# Side-chain replacements in a minibinder for a YokE-like PH domain protein

The target is a YokE-like PH domain-containing protein from Methanobrevibacter.

Target sequence: MVKKPSEEVLKAHNDAEIIIKENNIDRFLLNMFMDKKGINRFHTTPELVNEFLNSDWFLNLDLKCLLQINDESKRIRTNAYLTKNKIIFKEKADISISYDSIMDCKIDGKKVDIICDDVSYKVMFTNRNLAELFFDYISSQS

Starting binder sequence: MSPEQRREAAARIRRYFLEFLEEGREAGYGPEDMPEIKRVYAQNAKQRFKAFTEEEILEIIADL

The two are predicted to dock like this:
């Protein structure tokens, strides 16, 4: 049985909506920030939105993956981070891909292919939803 | 966007809406809130699915 939200929860949500609109906040990024904290999208508060605005984070989405460069047989177990202007791979990799450098991007199930001028990347995720999130965000920035 | 890519994106838009709707139910929203839930979803979803307008997204989820 689902409980109706309290007046206090509804007011907090409405106040948060005002801040989101006043600051032209990207809801995709805010939703990812909330999801990473385990917070239901309907439970937004002014405190949460101010935390998002005042952190030096542009949201890094820490996605476990296997990275393959230029179809080489070696695959690197790493984490992909989505920042405002580039993809960063850390953990046994030290690779940055500016969204501006991406010529083409394709998704097939759990795999995202990223084509740059001199190099290609295949990024393999643990599940389809992670691959879709990664693909959608970088496509939106390119 | 190819017709195939567009159909695949539409299917994802519908699947993600059902997830959004479930979060709304957990937060206490009910069937009487459906028009507002759909409006909020379409506004958020167009930032993720830039090839679609808000109106196109609303049409895709209209029967849900």
């Amino acid at each position: 049985m689902v409980k109706k939200p309290s007046e206090e929860v509804l007011k907090a949500h409405n106040d948060a909506e005002i801040i989101i609109k006043e600051n032209n906040i990207d809801r995709f990024l805010l939703n990812m920030f909330m999801d990473k904290k385990g917070i239901n999208r309907f439970h937004t508060t002014p405190e949460l939105v101010n935390e998002f605005l005042n952190s030096d984070w542009f949201l890094n989405l820490d996605l476990k993956c296997l990275l393959q460069i230029n179809d080489e047989s070696k695959r690197i177990r790493t984490n992909a981070y989505l920042t405002k202007n580039k993809i960063i791979f850390k953990e046994k990799a030290d690779i940055s891909i500016s969204y501006d450098s991406i010529m083409d991007c394709k998704i097939d199930g759990k795999k995202v292919d990223i084509i740059c001028d001199d190099v290609s990347y295949k990024v393999m995720f643990t599940n389809r939803n992670l691959a879709e999130l990664f693909f959608d965000y970088i496509s939106s920035q390119s | 966007m190819s017709p195939e890519q567009r159909r695949e994106a539409a299917a994802r838009i519908r699947r993600y809406f059902l997830e959004f709707l479930e979060e709304g139910r957990e937060a206490g929203y009910g069937p009487e809130d459906m028009p507002e839930i759909k409006r909020v979803y379409a506004q958020n979803a167009k930032q993720r699915f830039k090839a679609f307008t808000e109106e196109e997204i609303l049409e895709i989820i209209a029967d849900l």

Every structure and outcome here is computed rather than measured, with each effect judged by comparing predicted interfaces.

1. Q43→L leaves the modelled interface essentially unchanged. At this position in the binder's second helix, neither glutamine nor leucine keeps a steady hold on the target. Binder E23 picks up packing against target N40, but the starting sequence remains the working design.

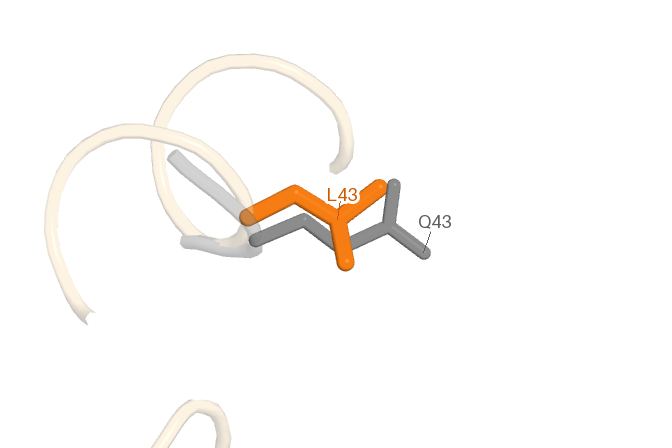
Q43→L, with the old side chain in gray and the new in orange; target residues, blue in the close-ups, are too distant to be drawn here. Each close-up shows one of several predicted models, with close polar atoms joined by dashes; only those that persist from model to model count as bonds in the text.

2. G24→A, in the first helix, makes no appreciable difference to the modelled interface. Glycine only grazes target F42, while alanine rests against it. The extra methyl group brings no clear benefit in this setting and is not kept.

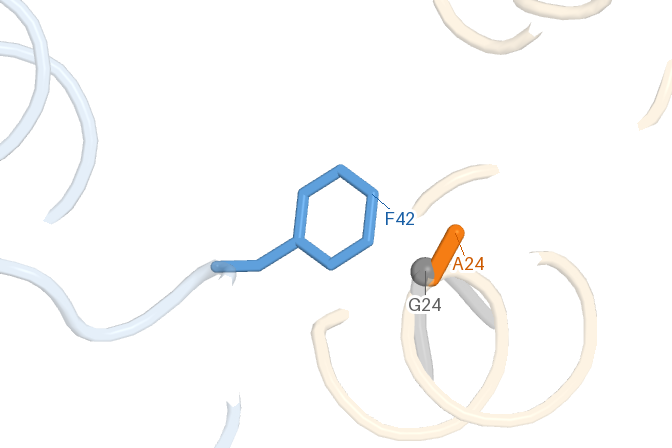
G24→A beside target F42.

3. With E23→Y, the modelled interface deteriorates. This first-helix glutamate forms a salt bridge with target R41, hydrogen-bonds to that residue's backbone and lies against target F42. The tyrosine variant cannot be placed reliably, but trading a matched charge for a bulky neutral ring is a plausible cause. E23 stays.

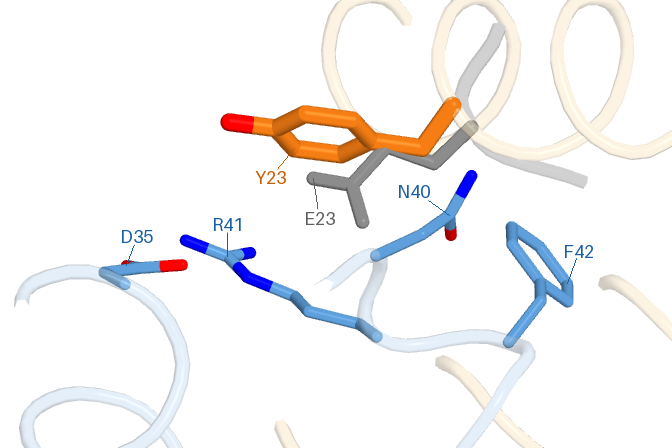
E23→Y with target D35, N40, R41 and F42.

4. A27→Q makes the modelled interface deteriorate. Alanine, late in the first helix, nestles against target F42 and H43. The variant's pose is uncertain, so it is only an inference that a longer, polar side chain fits poorly there. The working design keeps alanine.

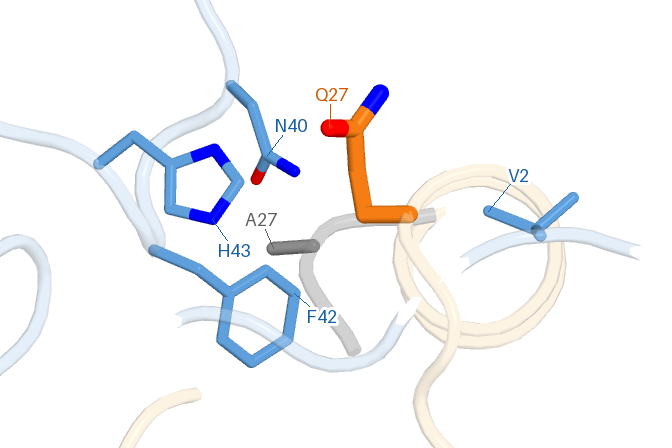
A27→Q among target V2, N40, F42 and H43.

5. The replacement R48→D also causes the modelled interface to deteriorate. From the second helix, arginine lies against target F28 and L133 and forms a salt bridge with target D136. No dependable pose emerges for aspartate, which probably loses both the reach and the charge pairing. R48 is retained.

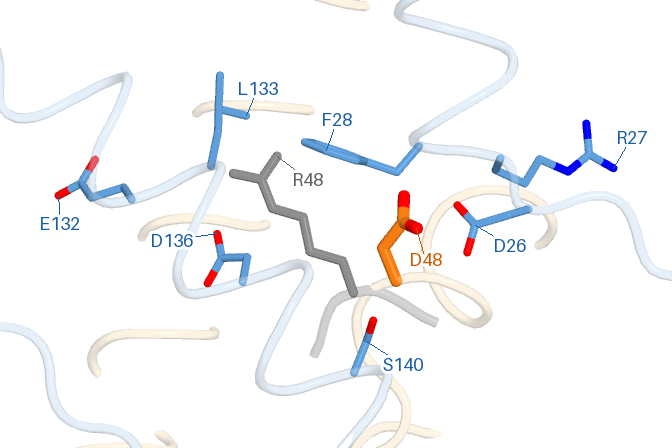
R48→D with nearby target residues, including F28, E132, L133 and D136.

6. Q47→D improves the modelled interface greatly. Glutamine, in the second helix, hydrogen-bonds to the backbone of target R27. Aspartate keeps that bond and adds packing against target D26 and R27, while binder K50 gains a salt bridge to D26 and binder E23 settles against target N40. The shorter side chain may let the surfaces sit closer, outweighing the like charge of target D26. D47 enters the working design.

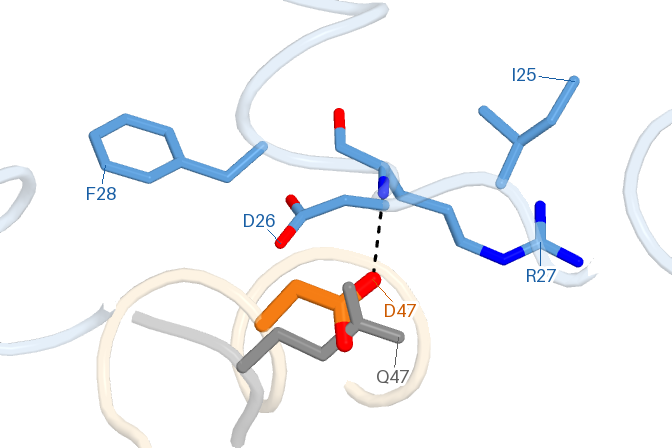
Q47→D beside target I25, D26, R27 and F28.

7. After D47→E, the modelled interface deteriorates sharply. Glutamate still puts negative charge near target D26 but loses the packing and the bond to target R27's backbone. Other losses include the salt bridge from binder K50 to target D26, although binder D33 gains one with target K4. Since the charge is the same, the extra methylene is the likely problem. Aspartate stays.

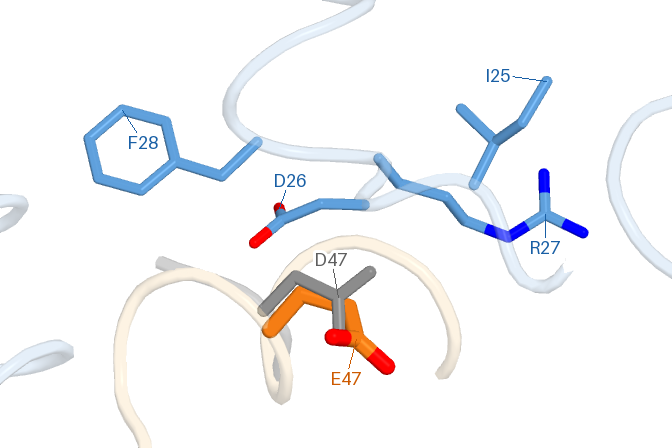
D47→E with target I25 through F28.

8. K50→A, in the loop after the second helix, sees the modelled interface deteriorate. Alanine still touches target S140 and adds a backbone hydrogen bond to it, but the salt bridge with target D26 disappears, as does binder D47's packing against target R27. Gains elsewhere do not compensate. Lysine, which is kept, may ease the repulsion between those two aspartates.

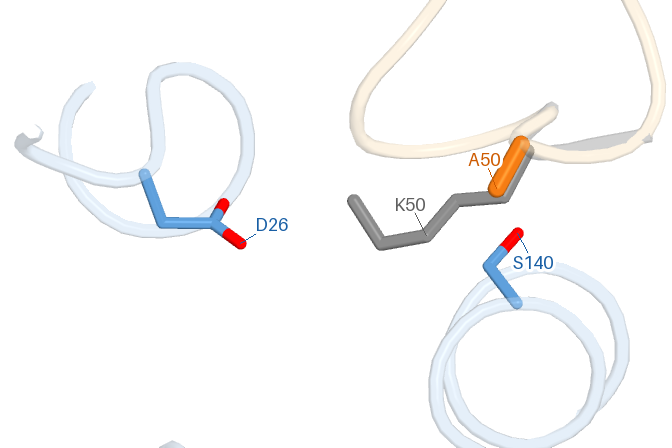
K50→A with target D26 and S140.

9. This step tries Q43→L on the current working design, and the modelled interface improves. Glutamine only brushes target E17 and R27, whereas leucine packs against R27, plausibly along the arginine's hydrocarbon stem. Binder D33 also pairs with target K4, though binder K46 approaches the like charge of target R27. The background differs from step 1 only by D47, which seems to bring position 43 within reach. L43 is carried forward.

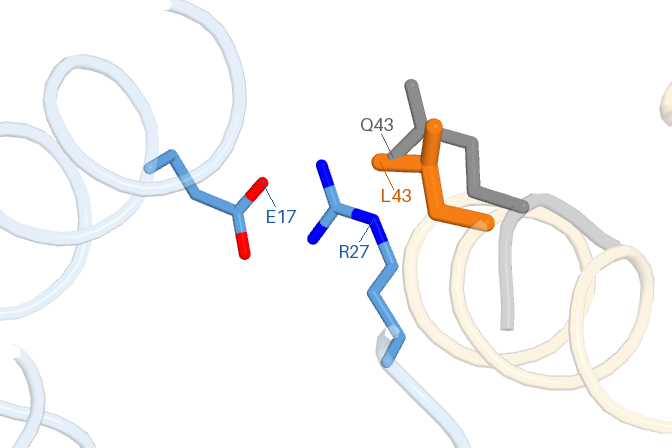
Q43→L near target E17 and R27.

10. With D47→V, the modelled interface deteriorates severely. Valine is compact, but its branched, nonpolar side chain cannot hydrogen-bond to the backbone of target R27. That is a likely explanation, though the variant has no trustworthy pose to confirm it. D47 remains.

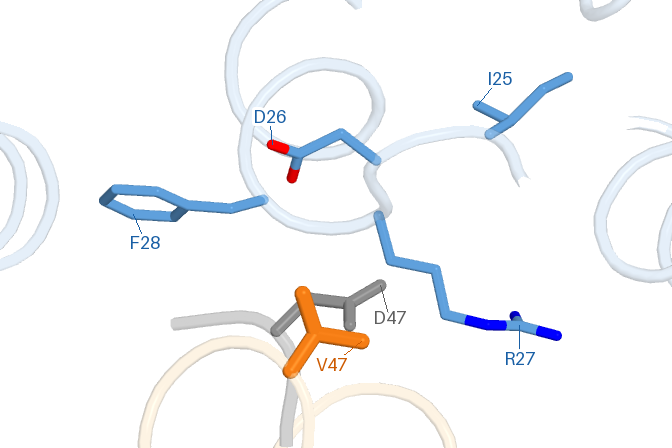
D47→V alongside target I25, D26, R27 and F28.

11. G28→D makes the modelled interface deteriorate badly. This glycine, in the loop between the binder's helices, skims target V2, K3, K4 and P5. Such light contacts do not explain the loss, and the variant's placement is unresolved. The loop may need glycine's small size or backbone freedom, and G28 is kept.

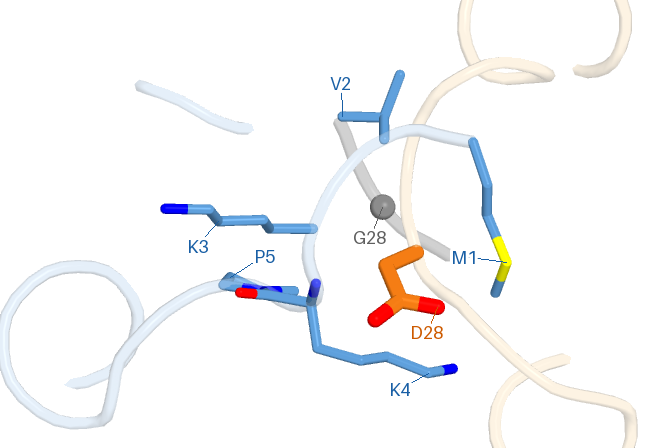
G28→D laid onto the earlier design's pose, with target M1 through P5.

12. When G24→A is tried again, the modelled interface improves. As in step 2, a glancing contact with target F42 becomes real packing, and nothing shifts among the other contacts. The methyl group may count for more with D47 and L43 present, though the contacts do not show why. A24 joins the working design.

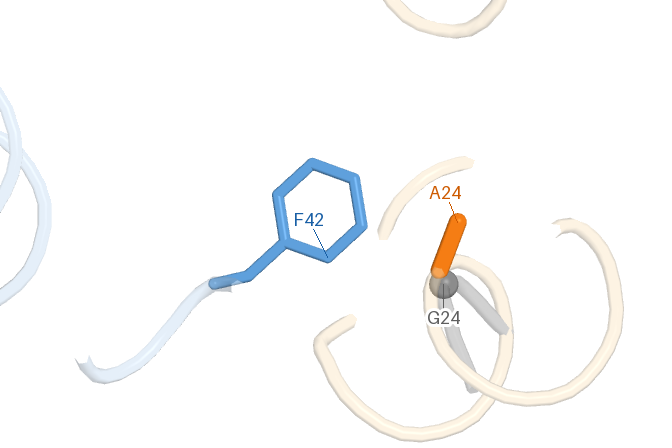
G24→A and the ring of target F42.

13. Under E36→Y, the modelled interface holds level. The second-helix glutamate has no consistent partner, while tyrosine hydrogen-bonds to target H13 and leans on target F42. Further packing appears around target D136 and Y137. The added contacts do not translate into a better prediction, so the replacement is set aside.

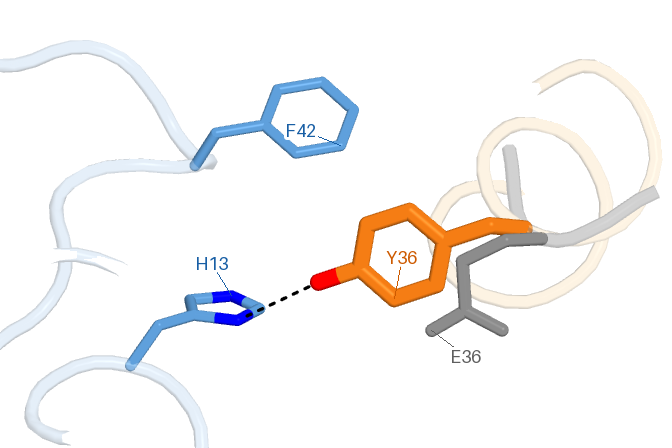
E36→Y with target H13 and F42.

14. R48→Y causes the modelled interface to deteriorate steeply. Arginine rests against target F28 and D136 and pairs with the latter's charge. Tyrosine offers bulk but cannot form that salt bridge, and its pose is unreliable. Together with step 5, this suggests a need for a long, positive side chain. Arginine stays.

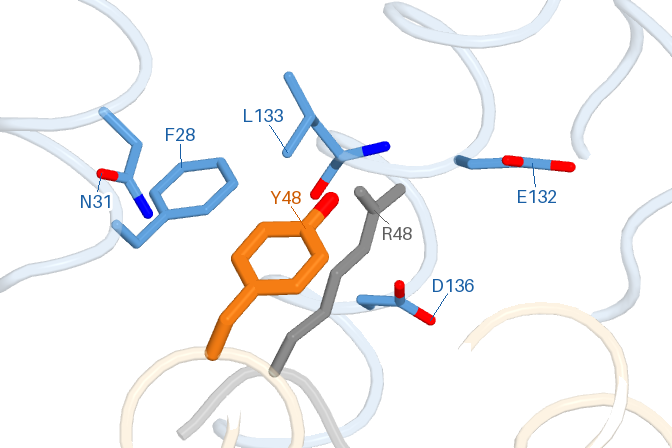
R48→Y amid target F28, N31, E132, L133 and D136.

15. Following L43→E, the modelled interface deteriorates. Glutamate preserves the packing against target R27 and even adds a salt bridge to it, but also sits near the negative target E17. That repulsion, or the cost of partly burying a charge, may outweigh the new pairing. The working design keeps leucine.

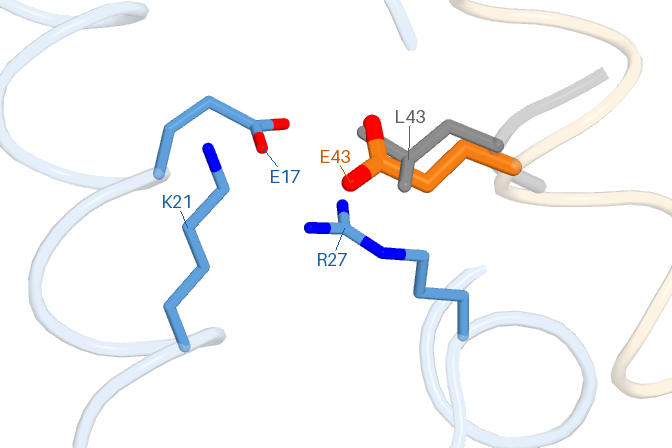
L43→E with target E17, K21 and R27.

16. With R12→M, in the first helix, the modelled interface deteriorates heavily. Arginine lies along target E132 and forms a salt bridge with target D136. The prediction cannot settle the variant's position, but methionine is also long and flexible, so the missing charge is the probable cause. R12 is retained.

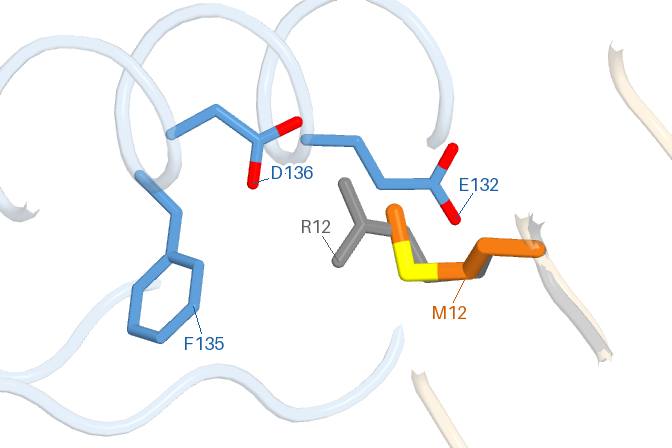
R12→M laid onto the earlier design's pose, with target E132, F135 and D136.

17. D47→L makes the modelled interface deteriorate by a wide margin. Leucine roughly shares aspartate's branching shape but has no side-chain oxygen to offer the backbone of target R27. Its pose is uncertain, yet the result echoes valine's and suggests that nonpolar packing is not enough here. Aspartate is kept.

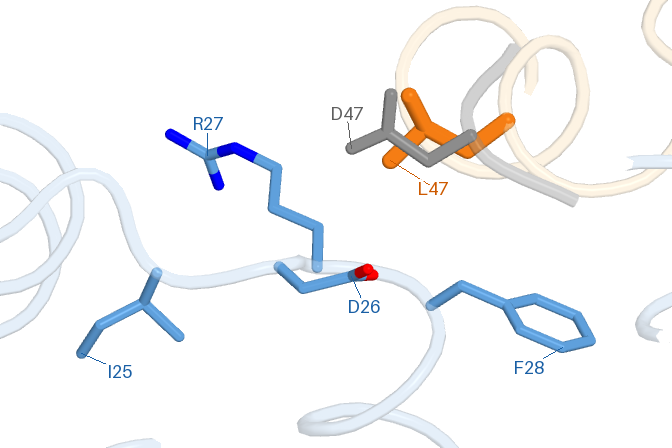
D47→L next to target I25, D26, R27 and F28.

The best design overall is the one from step 12, carrying G24→A + Q43→L + Q47→D. Its modelled interface improves greatly on the start and is predicted with confidence.

Final binder sequence: MSPEQRREAAARIRRYFLEFLEEAREAGYGPEDMPEIKRVYALNAKDRFKAFTEEEILEIIADL

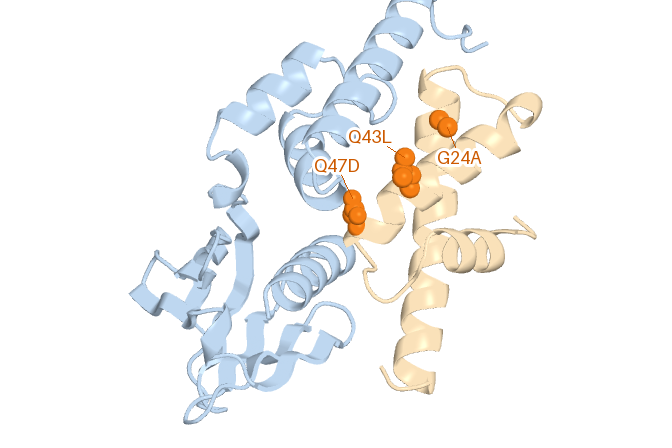
The whole final complex, with the target in pale blue, the binder in pale orange and the side chains changed from the start as orange spheres.

Against the target's acidic E132 and D136, the predictions favor long, positive side chains, namely arginine at binder positions 12 and 48. At target D26 and R27, they favor a short hydrogen-bond acceptor, aspartate, at binder position 47, supported by lysine at 50 and nonpolar leucine at 43. Along the target loop from N40 to H43, they favor binder E23 to pair with target R41, and small alanines at 24 and 27 against target F42. Binder R15, Y16, F20, Y29 and N44 also line the interface, but their preferences are untested.

The predictions argue against removing the binder's charge at 12, 23, 48 or 50, putting larger polar residues in place of A27 or G28, and using a longer or nonpolar side chain at 47. They also disfavor glutamate at 43, where a salt bridge comes with a like-charged neighbor. Finally, the packing this target rewards depends on context: L43 and A24 improve the modelled interface only in designs that already carry D47.